# Minibinder design against a Brucella AAA domain protein

## The starting design and its pose

The starting design was a 66-residue minibinder directed at an AAA domain protein from Brucella. Every structure and outcome described here came from computation, and none from a binding measurement.

Target sequence: MKKAQIKIFVGPHGTGKTEAAKQIAADLGIDCVVTDMTYRSGLDYAGLGIPEINPYFSAQAVAVLEDFDGATENAKRELMQYSGIIPSDNTYPPHTYILTTQAHGKRIAELPSSIVGGSDESLRGVIEGLLEKSGFDRELLKAAQEIRVFGSGEQ

Starting binder sequence: SEELEKEYKVADNLLKIFKKLKKKLSPEEAEELREIFEEVIKENLKKFMSEEEAEEEAKKMMKKVQ

The two are predicted to dock like this:
């Protein structure tokens, strides 16, 4: 069974993060479910969790979890269970989760796209360090297949 | 070795990036960023030396930029 995919889209407000996430779903020909995590209680409803991120309650889709750094610890834990990052008694169907954040967005957008003589791994390490300070779990950051930066000086 | 020399060059470039970014930061924000860059340099060097050696070397390199 294919594992869930986690992507993180980071940058200032209005830099196209959600639009890019919707385009990914459109390119796959499946629905895009968008929810704002900032005011979502992570406390599940009678043990069921947050329906918008629970793969058994949504059609197969790209789930866009906006402002994920503002999610409760319970909601973050539920995502990690659905993605297989932490153990669960259940096997979940694989979804694509796109977590958006503005955290450190301007600073991250100012990073160069590459280092002469270096690798993308070093710059990703800097981005992960900044995001961890904003409340992203280290295990989640390491599991993300892509961290995409929005609002850099790309032309 | 040649691979280690490349890692020092990568670290030097990381120091240049840090120096550029810290110019507009408060002392507290700059210290936070310094810790992040130091950790990245340490993790890169651990491929070639012990964790203790990598930690000391990363701290030494970060002292070059104030």
């Amino acid at each position: 069974m294919k594992k869930a995919q986690i992507k993180i889209f980071v940058g200032p407000h209005g830099t196209g993060k959600t639009e890019a996430a919707k385009q990914i779903a459109a390119d796959l020909g499946i629905d895009c479910v968008v929810t704002d995590m900032t005011y979502r209680s992570g406390l599940d409803y009678a043990g069921l969790g947050i329906p918008e991120i629970n793969p058994y309650f949504s059609a197969q889709a790209v789930a866009v979890l906006e402002d994920f750094d503002g999610a409760t610890e319970n909601a973050k834990r539920e995502l990690m269970q659905y993605s297989g990052i932490i153990p669960s008694d259940n096997t979940y169907p694989p979804h694509t989760y796109i977590l958006t954040t503005q955290a450190h967005g301007k600073r991250i957008a100012e990073l160069p796209s590459s280092i002469v003589g270096g690798s993308d791994e070093s710059l990703r390490g800097v981005i992960e360090g900044l995001l961890e300070k904003s409340g992203f779990d280290r295990e989640l950051l390491k599991a993300a297949q892509e961290i995409r930066v929005f609002g850099s000086g790309e032309q | 070795s040649e691979e280690l020399e490349k890692e020092y060059k990568v670290a030097d470039n990381l120091l240049k990036i840090f120096k550029k970014l810290k110019k507009k930061l408060s002392p507290e924000e700059a210290e936070e960023l310094r810790e992040i860059f130091e950790e990245v340099i340490k993790e890169n060097l651990k491929k070639f030396m012990s964790e203790e050696e990598a930690e000391e070397e990363a701290k030494k390199m970060m002292k070059k930029v104030q």

The binder rested two helices on the target. From helix 1, Val10 packed on target Gly118, Leu14 on Ile115 and Ser122, and Ile17 on Pro112 and Ile115. Binder Asn13 also lay against Ile115 and hydrogen-bonded to the backbone of Val116.

Helix 2 followed a target helix. Binder Ile36, Phe37 and Val40 together covered target Ser122, Gly125, Val126, Gly129 and Leu130, and Asn44 hydrogen-bonded to Ser122. Target Lys133 touched binder Glu32 and Ile36 and formed a salt bridge with Glu35.

Each variant was made from the current lead, the best design up to that point, and compared with it. All mutations are in the binder, and residues numbered above 100 belong to the target.

## The surface around target Ile115 and Ser122

Val10→Leu + Val40→Ile ranked far worse than the starting design. Both mutations enlarged a valine that faced a glycine: target Gly118 for position 10 and Gly125 for position 40. Glycine lets a partner come close to the backbone, so extra bulk may have held the helices off. The variant had no reliable pose, and the two effects could not be separated.

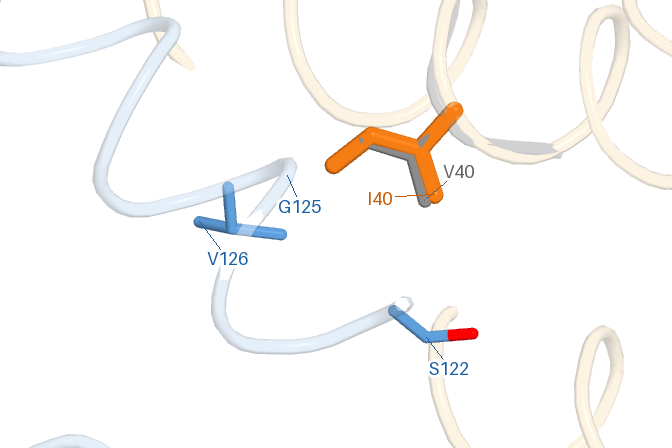
Val40→Ile near target Ser122, Gly125 and Val126, with the variant laid onto the earlier design's pose; in the close-ups the old side chain is gray, the new one orange and target residues blue. The close-ups each come from a single predicted structure, whose polar contacts are dashed; the discussion ignores those that don't recur across predictions.

Val10→Gln + Asn13→Met also scored far below the starting design. Glutamine put a longer, polar side chain where valine had met target Gly118, and methionine lacks the amide with which Asn13 had bonded to the Val116 backbone. Either could have disturbed the fit against this loop, but the binder could not be placed with confidence.

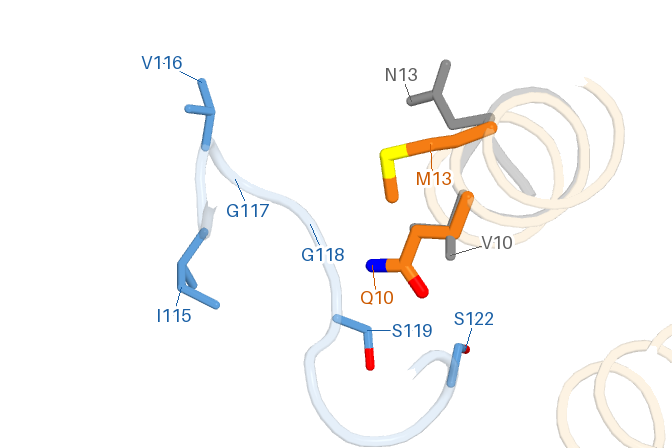
Val10→Gln + Asn13→Met beside target Ile115, Val116, Gly117, Gly118, Ser119 and Ser122.

Ile17→Thr was predicted to be deleterious. The smaller, more polar threonine kept the contact with target Pro112 but not with Ile115, and binder Asn13 lost its packing on Ile115 too. A new salt bridge from binder Glu29 to target Arg107 did not make up the difference. A hydroxyl may be poorly suited to this nonpolar patch.

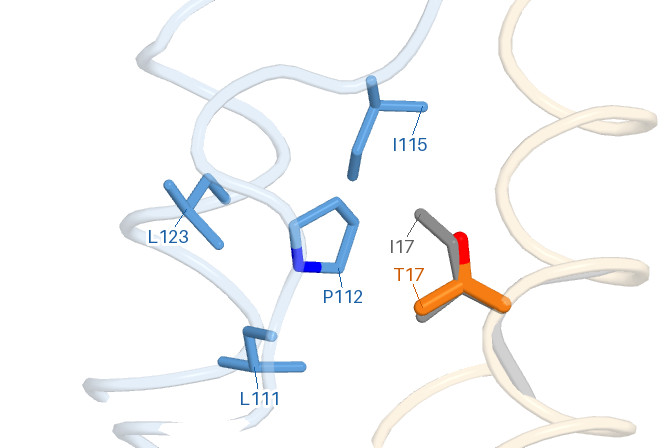
Ile17→Thr with target Leu111, Pro112, Ile115 and Leu123.

Lys47→Tyr gave a poorer predicted binder. The lysine, on helix 2, had made no consistent contact with the target, and the pose with tyrosine was uncertain. The mutation removed a positive charge near target Glu121, but no lost contact accounted for the result.

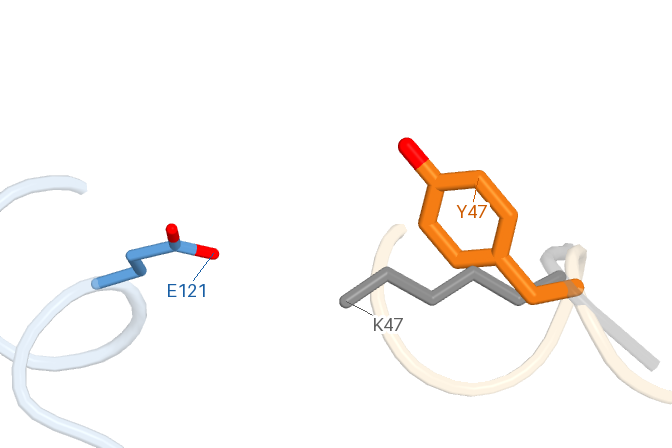
Lys47→Tyr and target Glu121.

Lys6→Gln + Val40→Ile ranked worse than the starting design, again without a dependable pose. Lys6 had only grazed target Gly117, whereas Val40 had sat closely on Ser122, Gly125 and Val126. That made the added bulk at position 40 the likelier cause, although it was not tested alone.

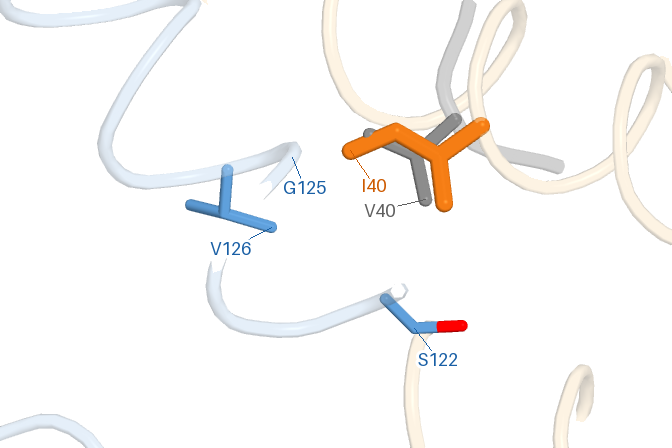
Val40→Ile facing target Ser122, Gly125 and Val126.

Ile17→Val + Glu32→Thr scored below the starting design. Like threonine before it, valine at position 17 touched target Pro112 but no longer reached Ile115. Thr32 still packed on target Lys133, though without a negative charge to complement it. Either loss could have contributed.

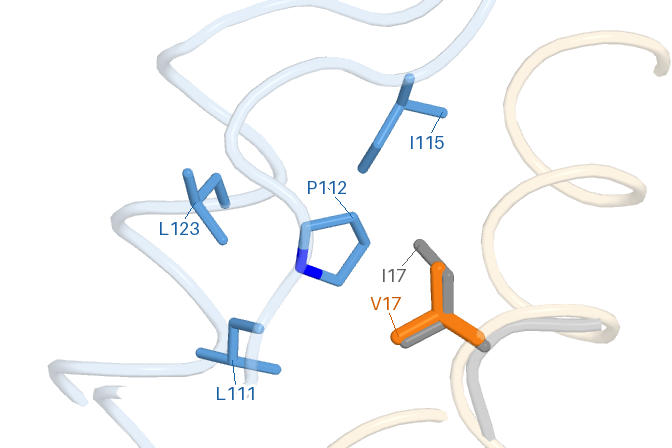
Ile17→Val among target Leu111, Pro112, Ile115 and Leu123.

Ile17→Leu + Asn44→Pro was predicted to be neutral. Leu17 retained target Pro112, but both it and binder Asn13 were out of contact with Ile115. Proline gave up the hydrogen bond from Asn44 to target Ser122. Since the ranking held, neither that bond nor those Ile115 contacts appeared essential. The starting design remained the current lead.

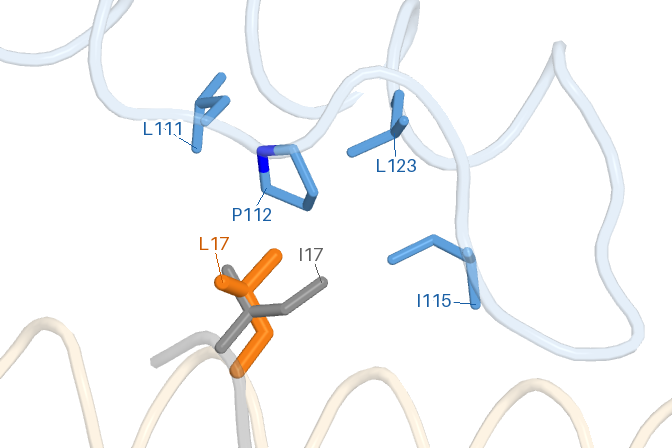
Ile17→Leu next to target Leu111, Pro112, Ile115 and Leu123.

## The Arg107 side of the site and the neighboring helix 1 contacts

Leu33→Phe ranked better than the starting design and became the current lead. Leucine on helix 2 had scarcely reached target Arg107 and Leu130, while phenylalanine packed on both. An aromatic ring can lie along an arginine side chain and also offer a nonpolar face to leucine, so it probably filled a gap here. Arg107 additionally gained a backbone hydrogen bond with binder Lys24 and a salt bridge with Glu29.

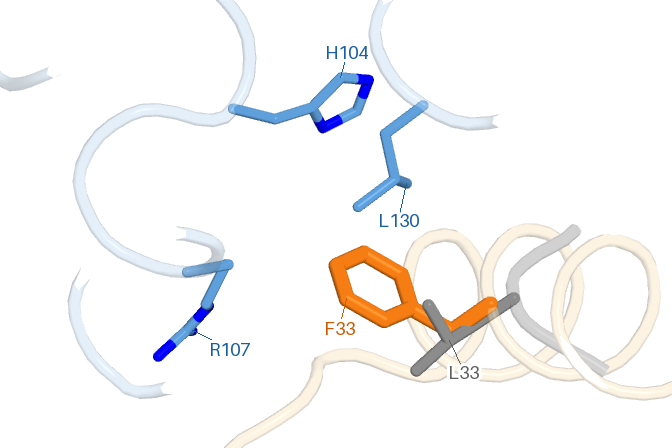
Leu33→Phe with target His104, Arg107 and Leu130.

Asn13→Leu + Glu29→Val was a far poorer predicted binder than the current lead. The pair removed the groups behind polar contacts at opposite ends of the site: the hydrogen bond to the target Val116 backbone and the salt bridge to Arg107. No trustworthy pose emerged, and this variant did not show which mutation mattered more.

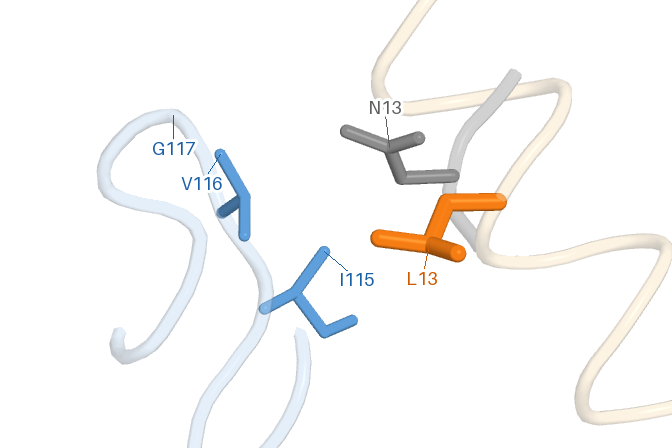
Asn13→Leu beside target Ile115, Val116 and Gly117.

Ile17→Leu + Glu29→Tyr ranked far worse, and its placement was also uncertain. In the current lead, Ile17 packed on target Pro112 and Glu29 paired with Arg107. Leucine at position 17 had been tolerated earlier, which pointed toward the uncharged tyrosine as the problem.

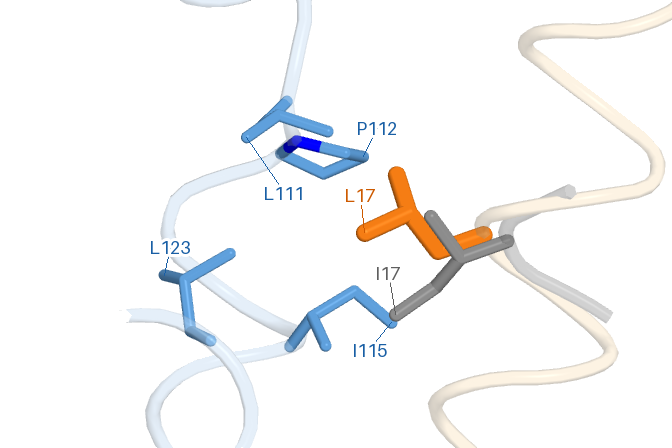
Ile17→Leu near target Leu111, Pro112, Ile115 and Leu123.

Ile17→Leu alone scored about level with the current lead and was not carried forward. Leucine packed on target Pro112 as isoleucine had, and binder Asn13 lost its contact with Ile115 at no evident cost. This strengthened the inference that Glu29→Tyr had caused the previous drop.

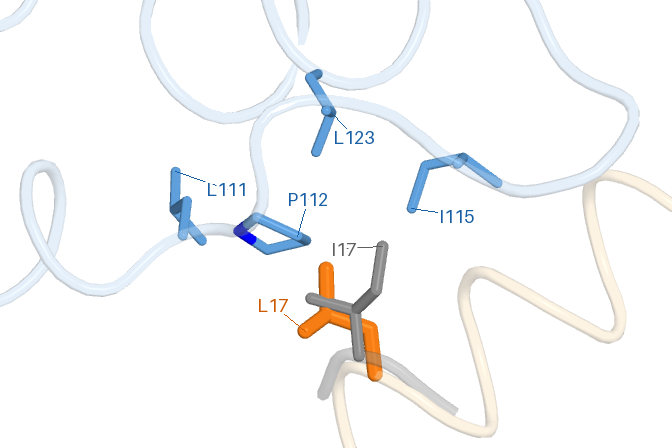
The single Ile17→Leu mutation with target Leu111, Pro112, Ile115 and Leu123.

Glu29→Trp was predicted to be strongly deleterious. Tryptophan packed on target His104, but the salt bridge to Arg107 was gone. Valine, tyrosine and tryptophan differ widely in shape, yet each appeared in a much poorer variant, suggesting that the negative charge was what position 29 needed.

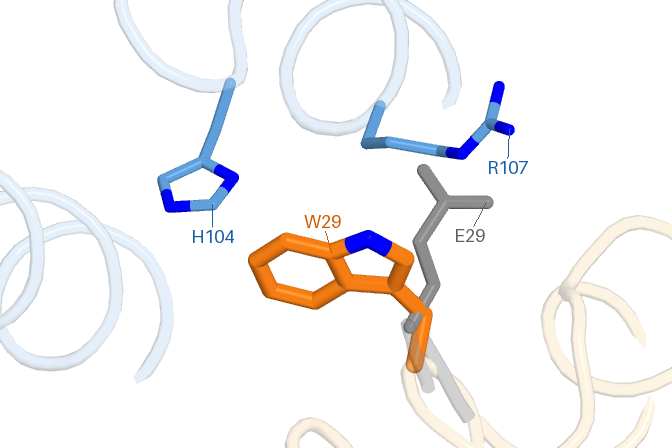
Glu29→Trp with target His104 and Arg107.

Leu25→Met scored above the current lead and replaced it. This residue, in the loop between the binder's helices, packed on target Arg107 both before and after. With methionine present, binder Glu29 packed against the arginine as well as pairing with its charge. The flexible, unbranched side chain may have let these residues settle together more closely.

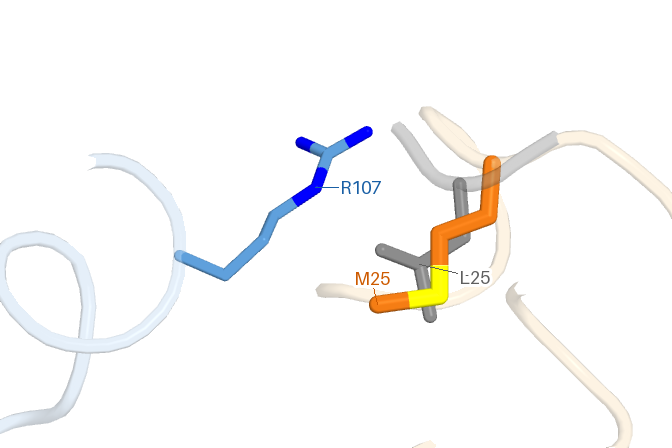
Leu25→Met against target Arg107.

Lys24→Tyr ranked far worse. The backbone hydrogen bond from this helix 1 position to target Arg107 survived, and binder Leu21 gained a contact with Glu110, so the contacts did not explain the drop. Losing a positive charge near Glu110 was one possible reason.

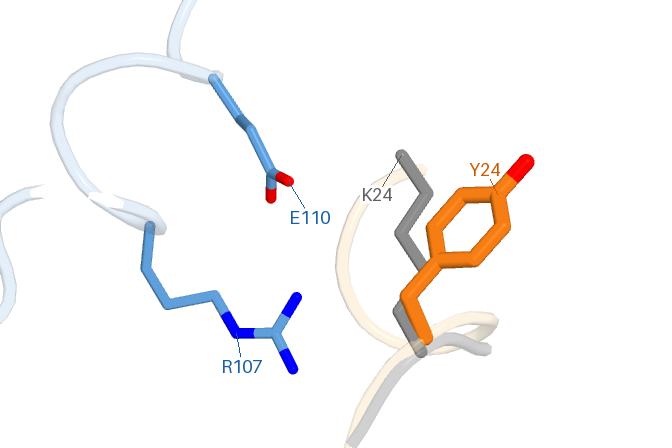
Lys24→Tyr near target Arg107 and Glu110.

## Packing along the two binder helices

Asn13→Ala + Ile17→Ala produced a better predicted binder, and both mutations were carried forward. Ala13 packed on target Gly117 in place of the asparagine's contacts with Ile115 and Val116, while Ala17 exchanged Pro112 for Ser114 and Ile115. Elsewhere, binder Leu21 reached target Ser114, Lys47 formed a salt bridge with Glu121, and Asn44 lost its bond to Ser122.

These scattered changes suggested that the binder had reseated itself, perhaps because two small, helix-favoring residues let helix 1 approach more closely. Neither alanine could be credited on its own.

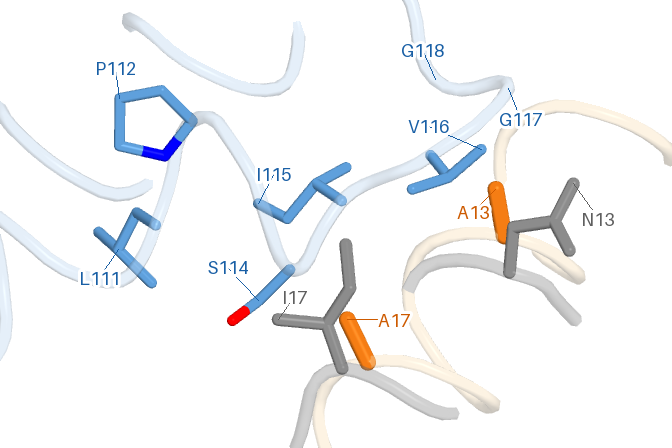
Asn13→Ala + Ile17→Ala along target Leu111, Pro112, Ser114, Ile115, Val116, Gly117 and Gly118.

Lys22→Ser + Ile36→Val was predicted to be beneficial and became the current lead. Position 22 had no stable target contact with either residue. Val36 kept the isoleucine's contacts with target Val126, Gly129, Leu130 and Lys133, and binder Leu21 gained one with Glu110. A shorter side chain opposite Gly129 may have fitted more snugly, though a contribution from Ser22 could not be excluded.

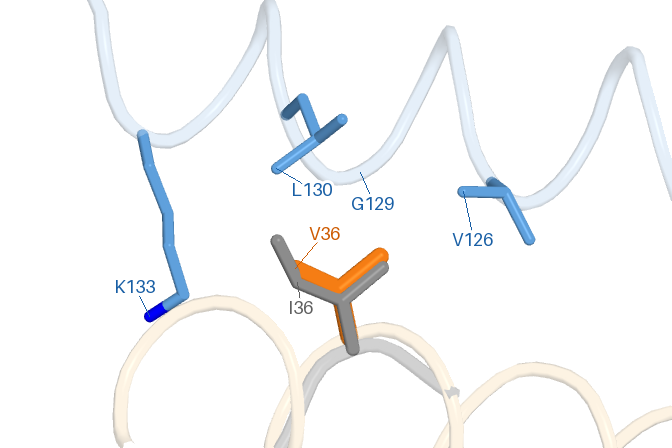
Ile36→Val facing target Val126, Gly129, Leu130 and Lys133.

Leu14→Asn + Met25→Trp scored far below the current lead and yielded no convincing pose. Asparagine placed a polar amide where leucine had packed on target Ile115 and Ser122, and tryptophan put a large, rigid ring where methionine had met Arg107. Lost nonpolar packing, crowding or both could have been responsible.

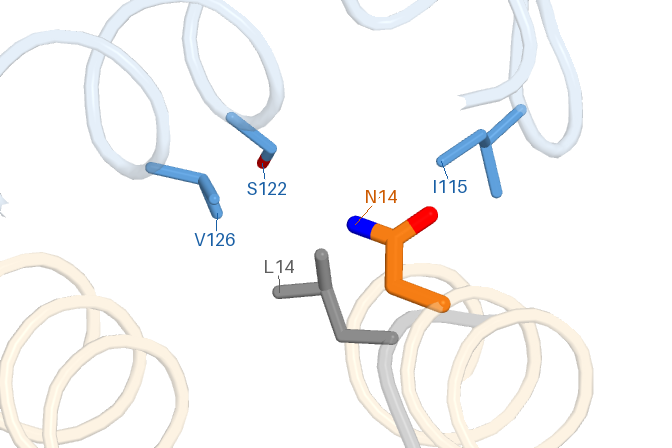
Leu14→Asn with target Ile115, Ser122 and Val126.

Ala13→Leu ranked worse. The larger side chain packed on target Val116 instead of Gly117, and the return of the hydrogen bond from binder Asn44 to Ser122 did not compensate. Together with the earlier variants carrying methionine or leucine here, this suggested that the target loop disfavored a large nonpolar residue at position 13.

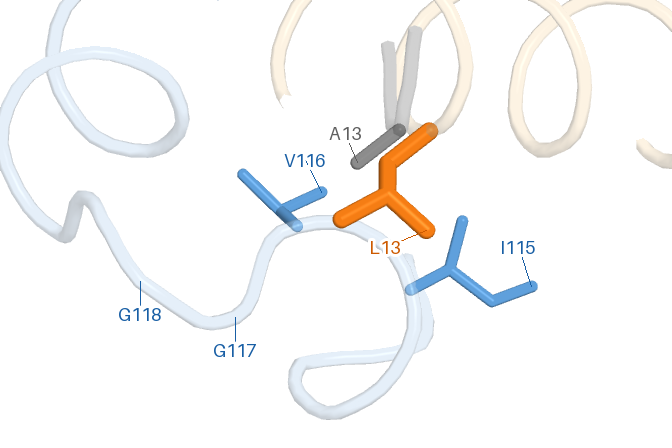
Ala13→Leu beside target Ile115, Val116, Gly117 and Gly118.

Leu21→Ala + Val40→Ile was a much poorer predicted binder. Ala21 gave up the leucine's packing on target Glu110 and Ser114 and only brushed Leu111, while Ile40 touched the same residues as valine had. Binder Ala13 moved from target Gly117 to Ile115, Ala17 moved from Ser114 and Ile115 to Pro112, and Phe33 picked up His104. Helix 1 seemed to have slipped, whether from lost support at position 21, added bulk at 40, or both.

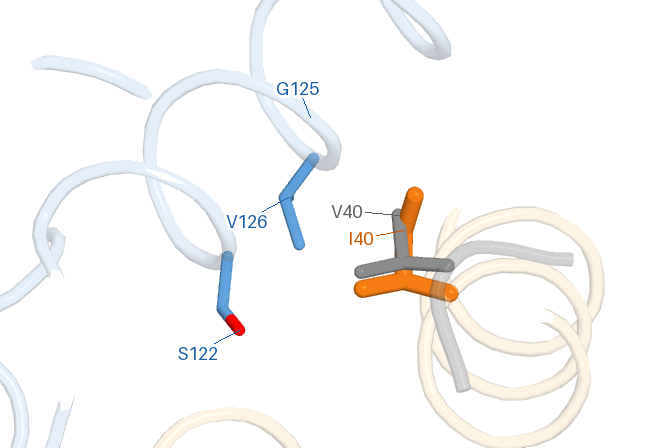
Val40→Ile against target Ser122, Gly125 and Val126.

## The resulting design

The best design overall carried Asn13→Ala + Ile17→Ala + Lys22→Ser + Leu25→Met + Leu33→Phe + Ile36→Val. It ranked far better than the starting design, and its interface was predicted with confidence.

Final binder sequence: SEELEKEYKVADALLKAFKKLSKKMSPEEAEEFREVFEEVIKENLKKFMSEEEAEEEAKKMMKKVQ

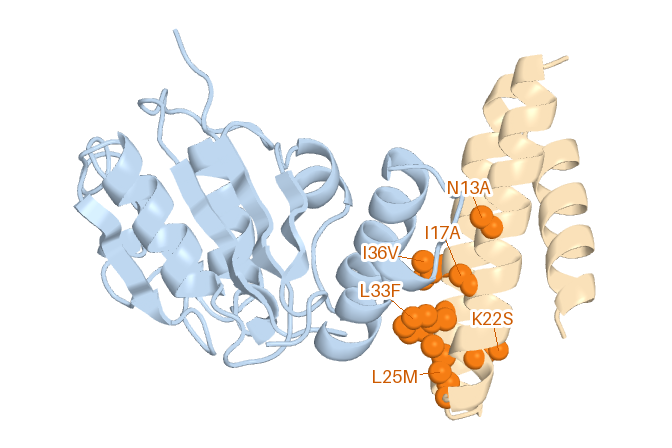
The whole final complex, with the target in pale blue, the binder in pale orange and side chains that differ from the start as orange spheres.

## What this target wants from a binder

The predictions favored a binder that surrounded target Arg107, with an aromatic ring at position 33 that also reached Leu130, a flexible methionine at 25 and a glutamate at 29. The backbone of Lys24 added a hydrogen bond, and its side chain was better left as lysine than changed to tyrosine.

Along the target helix from Ser122 to Lys133, they favored compact nonpolar residues opposite the glycines, namely Val36 and Val40, with Phe37 on target Val126. Complementary charges flanked this patch: binder Glu32 and Glu35 at Lys133, and Lys47 at Glu121. The hydrogen bond from Asn44 appeared dispensable.

On helix 1, the preferred pattern was alanine at both 13 and 17, close to the target stretch from Ser114 to Gly117, with leucines retained at 14 and 21 for packing.

The clearest changes to avoid, by these predictions, were removing the charge at 29, placing a large nonpolar residue at 13, and using threonine at 17 or tyrosine at 24 or 47. Isoleucine at 40, larger residues at 10, asparagine at 14, alanine at 21 and tryptophan at 25 appeared only in poorer variants, but always beside another mutation, so the case against each was less certain.